# Editing an antibody Fv against a LysM domain protein

The target is a LysM peptidoglycan-binding domain-containing protein from Saprospiraceae.

Target sequence: MTHTPNREVTVTIADGNPTSKNSNAFQYHQIEKGDTLYNLSKKYNTSVDSIKTINNLGDEGIKIGQTIRIQ

Starting Fv, with heavy (H:) and light (L:) chains each numbered sequentially: VH: QVQLVQSGAEVKKPGSSVKVSCKASGGTLDVPMVSWVRQAPGQGLEWMGGIIPKYDLTNYAQKFQGRVTITADESSAYMELSSLRSEDTAVYYCATFPFESVDDDPSYWGQGTLVTVSS VL: DIQMTQSPSTLSASVGDRVTITCRASQNVYSYLAWYQQKPGKAPNLLIYKASTLQTGVPSRFSGSGSGTEFTLTISSLQPDDLATYYCQQYNKSITFGQGTKVEVK

Modelled complex:
Amino acid sequence: MTHTPNREVTVTIADGNPTSKNSNAFQYHQIEKGDTLYNLSKKYNTSVDSIKTINNLGDEGIKIGQTIRIQ
Amino acid sequence: QVQLVQSGAEVKKPGSSVKVSCKASGGTLDVPMVSWVRQAPGQGLEWMGGIIPKYDLTNYAQKFQGRVTITADESSAYMELSSLRSEDTAVYYCATFPFESVDDDPSYWGQGTLVTVSS
Amino acid sequence: DIQMTQSPSTLSASVGDRVTITCRASQNVYSYLAWYQQKPGKAPNLLIYKASTLQTGVPSRFSGSGSGTEFTLTISSLQPDDLATYYCQQYNKSITFGQGTKVEVK
């Protein structure tokens, strides 16, 4: 495994530790024409169930312009 | 309404490859995903893989990893199966699976392409 | 891979009968299950998705139920036009089909 260069950029962020970087790293996707939950599950390497659960989606579909959380 | 029109039947020898095309009748393949599904004579449906053109992502069933390649251009999707065996004799369908789409798009299927593999 | 098992493999019933076909998943697929109808010599057509949502244009005698690992397709009153083979398909992770159930009308 290669060592991550500039963990020392890390100098500024070295105040933080790996755990703090880890704690609020949410990933979002804004819904565009042609998106489906199945396809997004493949794009983000997850499942339809996980996306629905994270966003409290019921039987309502996704709409263009909606922002959903992936993780 | 989109129609998916597939290329014609093929007869192939064991060890060769086949490439089946799937063209959108409206000229532009504007669907969320194209999948390939095959059906051997008297048998059930078997998903082989699919392509998501918007994200240029492919996903293959484990059984076909290493033998199948799925591609797409603006108007068409393609499925190539290599190292053919007699067990690959089947009707090959392209299909769209619009599950949880923005607009509840219909599911469209091509007419099927018979590929016969024989010595 | 998630394996889908249908029962029965073949079913024969009279016009007007209530018909049920079951589909079992090897793992939890929640509600991400579809049902297809394939008439002899034709490509399959989508009947139901999300376990219980009828596709537009599908007759109301078709219904779907279940979640998790057990699912049922019901035809409330079998018609001659329902001669076909029926397949379940999961789409929670990847895509897999059941082996099919052939429905014969007496």

None of these binders has been made or assayed, so all structures and effects on binding are predictions.

## Round 1: H:Y55R

H:Y55R, in CDR-H2, is expected to reduce affinity sharply relative to the starting design. The tyrosine hydrogen-bonds to target H29 and D35 and lies against target L40 and K43. The variant cannot be placed reliably, but a flexible, positive arginine is plausibly a poor substitute for a ring beside a leucine and a lysine. The starting design remains the current lead.

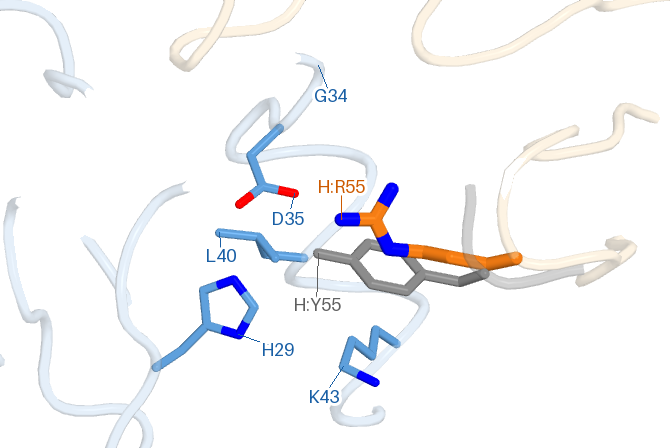
H:Y55R overlaid on the earlier pose, with the old side chain gray, the new one orange, and target H29, G34, D35, L40 and K43 blue. In every panel, a dashed line is a polar contact in that particular model; the text follows the consensus of the predictions, so the two can differ.

## Round 2: L:Y32F

With L:Y32F in CDR-L1, predicted affinity is essentially unchanged. Phenylalanine rests against target V48, D49 and K52 just as tyrosine does, suggesting that the hydroxyl adds little. The edit is not kept.

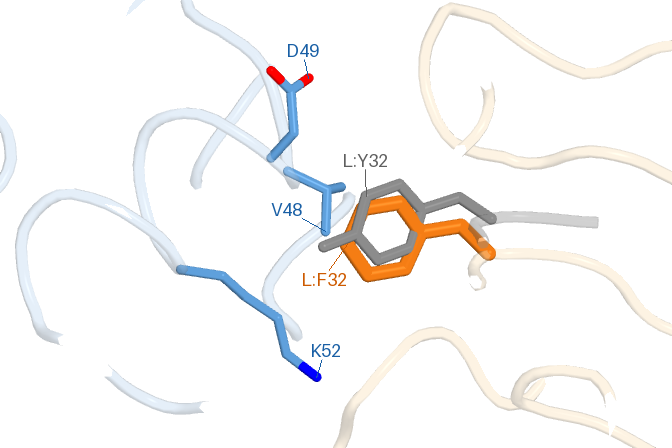
L:Y32F with target V48, D49 and K52.

## Round 3: H:K54H, L:Y32A and L:N92H

Together, H:K54H, L:Y32A and L:N92H underperform the current lead in silico and are dropped. H:K54 in CDR-H2 forms a salt bridge with target E32 and a hydrogen bond to the target K33 backbone. L:Y32 covers the patch around target V48, and L:N92 in CDR-L3 bonds to the target D49 backbone. The variant's pose is uncertain, and no single edit can be blamed.

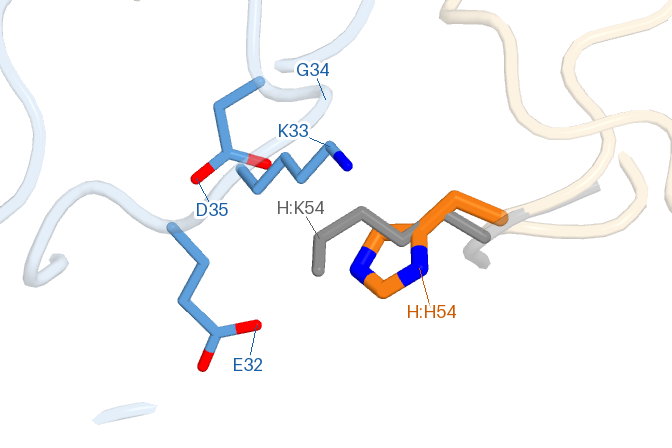
H:K54H with target E32, K33, G34 and D35.

## Round 4: H:Y55F, L:Y91V and L:K93W

When H:Y55F joins the CDR-L3 edits L:Y91V and L:K93W, the modelled interaction gets weaker. Phenylalanine lacks the hydroxyl that H:Y55 offers target H29 and D35, while the light-chain edits replace side chains lying against target Y38 and S47. Any of these could matter, and there is no dependable pose to inspect. The current lead stands.

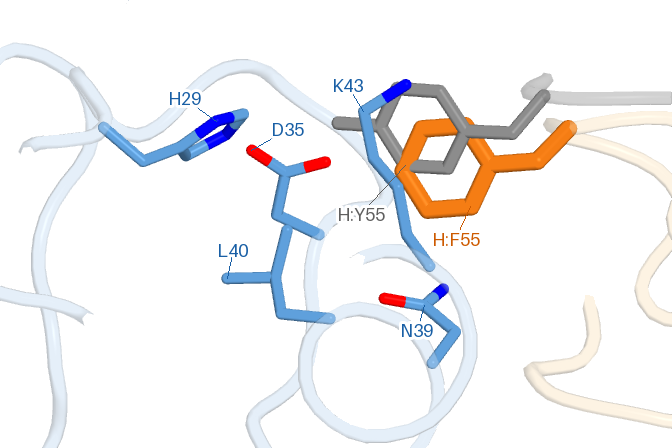
H:Y55F with target H29, D35, N39, L40 and K43.

## Round 5: H:K54G

Predicted affinity is lower with H:K54G. Although the new contacts are unresolved, glycine has no side chain to reach target E32 or the K33 backbone. Losing the lysine's charged tip is a likely cause, and could also contribute in round 3. The lysine stays.

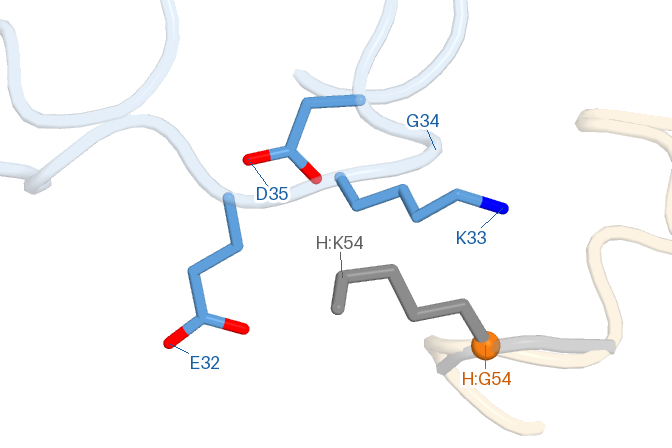
H:K54G overlaid on the earlier pose, with target E32, K33, G34 and D35.

## Round 6: H:S101G

H:S101G, in CDR-H3, is expected to enhance affinity. Serine sits against target T36, whereas glycine only grazes target D35, T36 and I62, and nearby H:F99 now settles against T36. Removing the side chain may let the loop fit this surface more comfortably. The variant becomes the current lead.

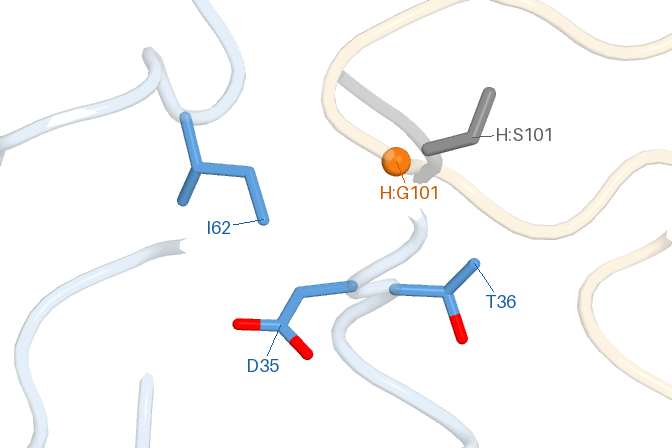
H:S101G with target D35, T36 and I62.

## Round 7: H:F99G

With H:F99G added in the same loop, the modelled interface improves. The ring's contact with target T36 and Y38 gives way to hydrogen bonds between the glycine backbone and the backbone of target L37 and Y38. Glycine's small size and conformational freedom probably allow a close approach to this helix.

Elsewhere, L:N92 gains a main-chain bond with target V48, H:V102 loses one with target D35, and L:K50 comes near the like-charged target K52. The edit is carried forward.

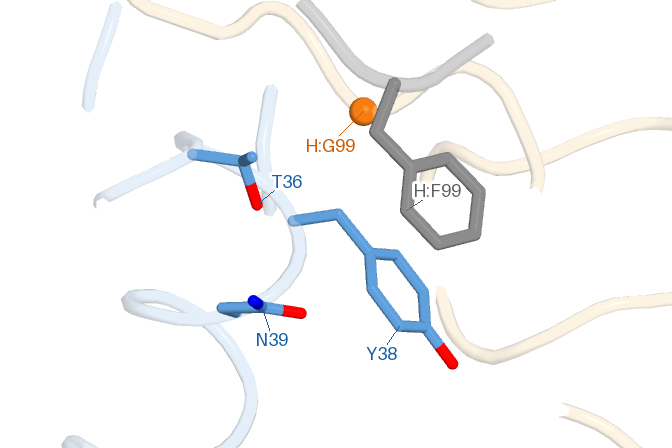
H:F99G with target T36, Y38 and N39.

## Round 8: L:Y32V, L:K93F and L:S94F

The combination of L:Y32V, L:K93F and L:S94F outperforms the current lead in silico. Valine keeps the nonpolar contact with target V48 but gives up those with D49 and K52. L:K93 has no stable contact by this stage, and its replacement only brushes target K42, T46 and S47. L:F94, like the serine, hardly reaches target Y38 and K42.

New hydrogen bonds link H:N59 to target Y38 and L:N92 to the target V48 backbone. L:K50 is no longer close to target K52, and H:Y55 loses its bond to target H29. The benefit may come from these indirect adjustments, but cannot be assigned to one edit. All three enter the current lead.

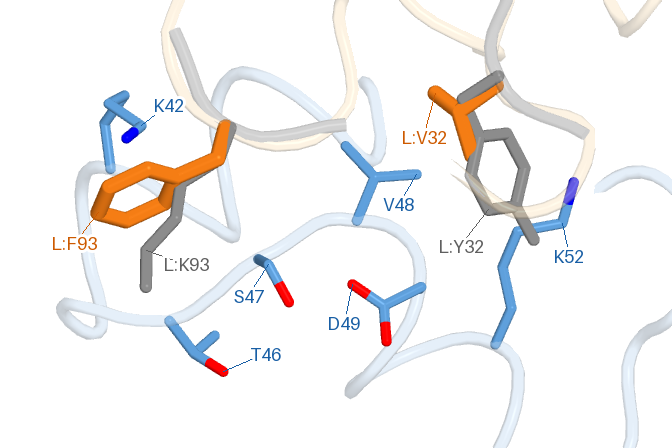
L:Y32V and L:K93F with target K42, T46, S47, V48, D49 and K52.

## Round 9: L:N92G

L:N92G makes the modelled interaction much weaker. Asparagine hydrogen-bonds to the backbone of target V48 and D49 and to the D49 side chain. Glycine retains only the main-chain bond with V48, and the pose shifts, bringing H:L57 against target K42. The amide appears to anchor CDR-L3, and it is retained.

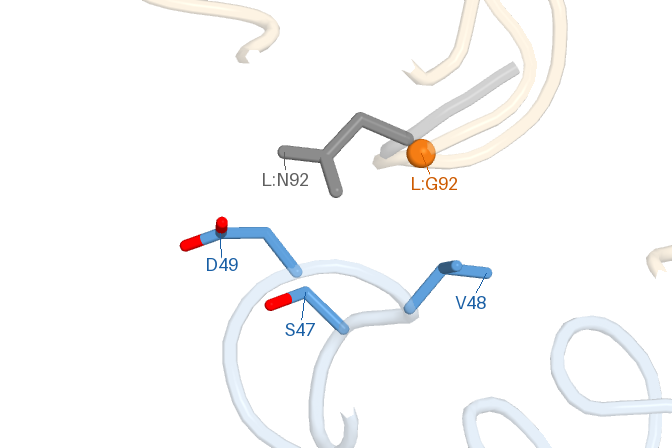
L:N92G with target S47, V48 and D49.

## Round 10: L:F94P

With L:F94P, predicted affinity is far lower. Phenylalanine only skims target Y38 and K42, and proline makes no lasting contact, but L:N92 loses its main-chain bond with target V48. Proline restricts backbone geometry, so it may distort the loop that presents L:N92. The edit is discarded.

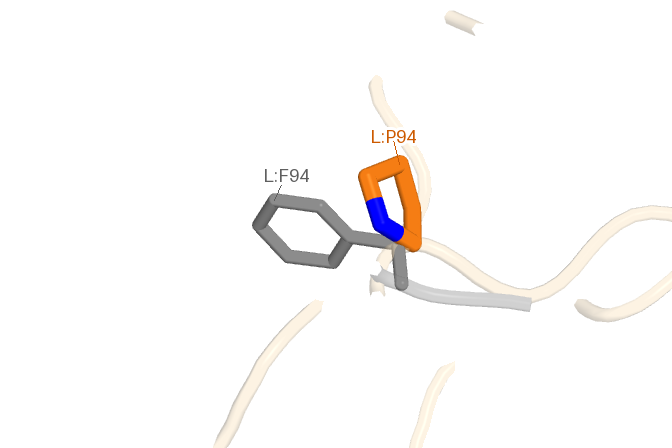
L:F94P with the earlier binder overlaid on the new pose and no target residue near enough to draw.

## Round 11: H:G99A

H:G99A is expected to reduce affinity greatly. Alanine preserves the backbone bonds with target L37 and Y38 and adds contact with target T36, so the contacts alone do not explain the result. Even a methyl group may crowd this site or strain a conformation suited to glycine. The current lead is unchanged.

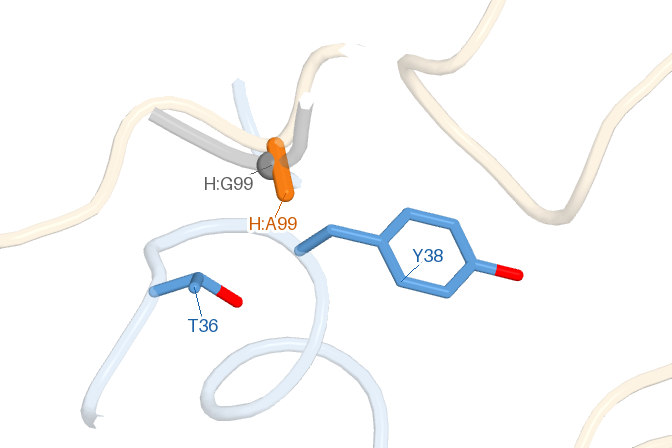
H:G99A with target T36 and Y38.

## Round 12: H:L57R, H:E100A and L:Y91P

Under H:L57R, H:E100A and L:Y91P, the modelled interface deteriorates severely. Arginine puts a positive charge where leucine meets target K43. Alanine removes the carboxylate that pairs with target K52 and shortens a side chain lying on target L37. Proline constrains CDR-L3 where tyrosine lightly touches target Y38 and V48. These possible causes cannot be separated, and no reliable pose emerges. None of the edits is kept.

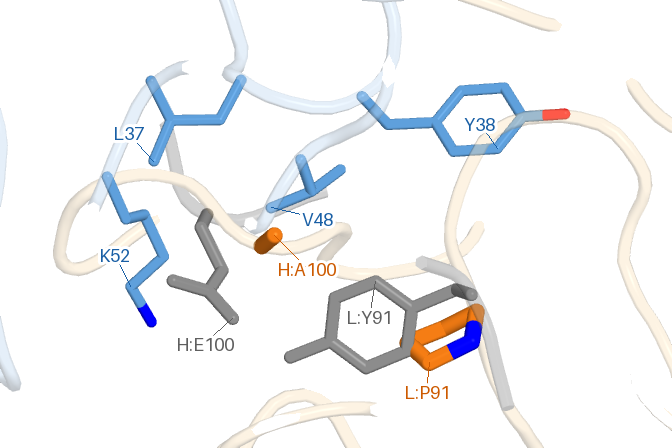
H:E100A and L:Y91P overlaid on the earlier pose, with target L37, Y38, V48 and K52.

## Round 13: H:G101A, L:F93I and L:I95V

The variant carrying H:G101A, L:F93I and L:I95V underperforms in silico and is set aside. Alanine, like glycine, only grazes target D35, T36 and I62. L:I93 rests on target S47, and L:V95 still meets target Y38. However, the pose shifts, H:L57 gains contact with target K42, and H:N59 loses its bond to target Y38. That rearrangement may be the cost, though its source is unclear.

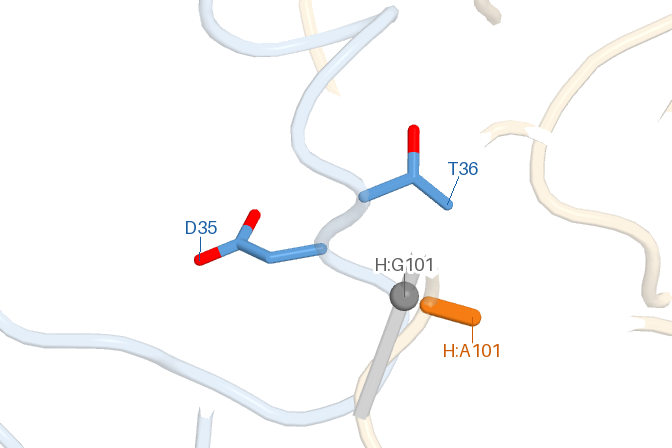
H:G101A with target D35 and T36, the earlier binder overlaid on the new pose.

## Round 14: H:G99F

H:G99F restores the starting residue, and predicted affinity is much lower. The ring again lies against target T36 and Y38, while the backbone bonds with target L37 and Y38 disappear. This fits the idea that close backbone approach matters more here than side-chain packing. Glycine stays.

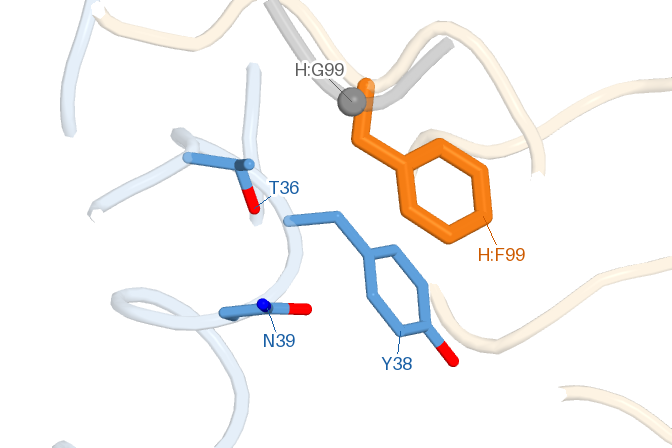
H:G99F with target T36, Y38 and N39.

## Round 15: H:P32D, H:G99F and L:F94P

Combining H:P32D, H:G99F and L:F94P makes the modelled interaction far weaker. In the current lead, H:P32 in CDR-H1 sits on target T36 and makes a backbone hydrogen bond to target N39; the variant has no trustworthy pose. The other two edits are each damaging alone, so the aspartate's own effect is unknown. The set is dropped.

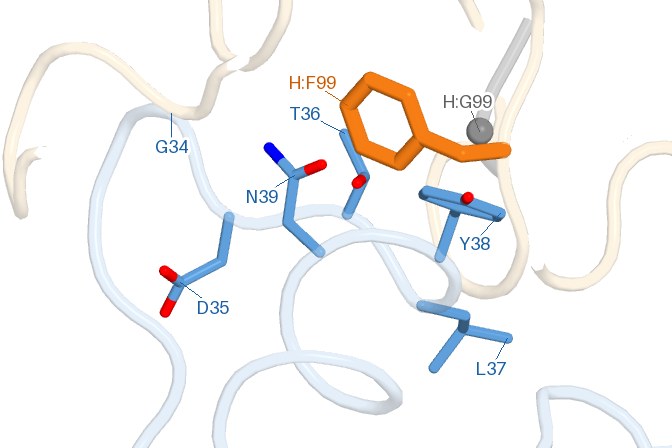
H:G99F overlaid on the earlier pose, with target G34, D35, T36, L37, Y38 and N39.

## Round 16: L:I95T

With L:I95T in CDR-L3, the modelled interface deteriorates. Isoleucine presses against target Y38, which the smaller, polar threonine scarcely reaches. The pose shifts and L:F94 gains contact with target K42, while H:N59 loses its hold on both Y38 and K42. Nonpolar bulk here seems to support the neighbouring contacts, and isoleucine is kept.

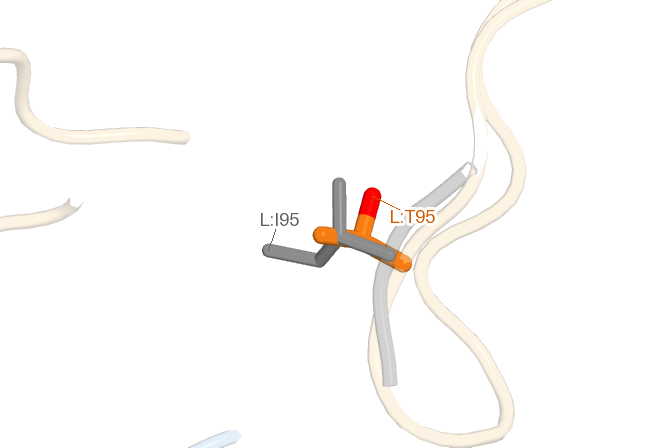
L:I95T with the earlier binder overlaid on the new pose and no target residue within drawing range.

## Round 17: H:G99Y

H:G99Y underperforms in silico by a wide margin. Tyrosine makes only glancing contact with target T36, L37 and Y38, and glycine's backbone bonds are gone. As with alanine and phenylalanine, a side chain appears to interfere with the loop's fit. The current lead holds.

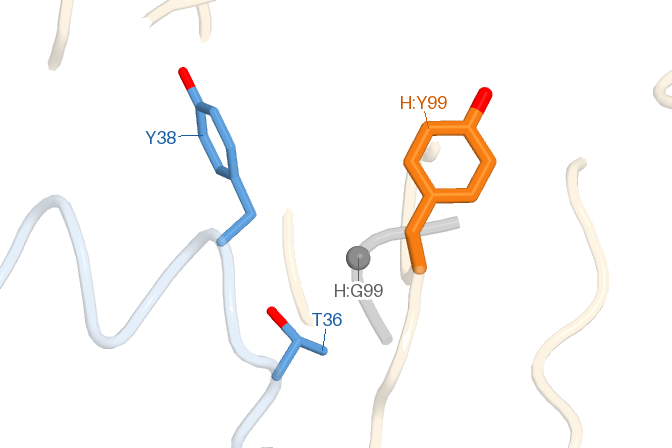
H:G99Y with target T36 and Y38.

## The resulting design

The best design is the one from round 8, carrying H:F99G, H:S101G, L:Y32V, L:K93F and L:S94F. Its predicted affinity is far higher than that of the starting Fv, and its interface is modelled with confidence.

Final sequence: VH: QVQLVQSGAEVKKPGSSVKVSCKASGGTLDVPMVSWVRQAPGQGLEWMGGIIPKYDLTNYAQKFQGRVTITADESSAYMELSSLRSEDTAVYYCATFPGEGVDDDPSYWGQGTLVTVSS VL: DIQMTQSPSTLSASVGDRVTITCRASQNVYSVLAWYQQKPGKAPNLLIYKASTLQTGVPSRFSGSGSGTEFTLTISSLQPDDLATYYCQQYNFFITFGQGTKVEVK

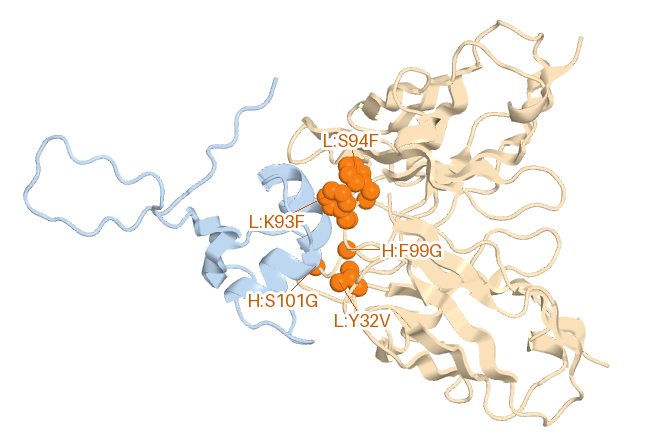
The whole final complex, with the target pale blue, the binder pale orange and the side chains that differ from the start as orange spheres.

## What this target wants from a binder

The predictions favor a CDR-H3 that brings its backbone up to target L37 and Y38. That calls for glycine at H:99, with glycine also preferred to serine at H:101. Between them, H:E100 bonds to the target L37 backbone and pairs with target K52, although its contribution is not isolated.

In CDR-H2, the models favor the positive H:K54 facing target E32, and the aromatic H:Y55 bonding to target D35 while lying against L40 and K43. On the light chain, they favor the amide of L:N92 at target V48 and D49, and the nonpolar L:I95 against target Y38, which H:M33 and H:N59 also engage. L:V32, L:F93 and L:F94 are supported only as a set.

The predictions argue against a side chain at H:99, even alanine's, as well as arginine at H:55, glycine at H:54 or L:92, proline at L:94 and threonine at L:95. Overall, they favor trimming side chains where the CDR-H3 backbone approaches the target and keeping those that supply specific hydrogen bonds, charge pairs or packing around it.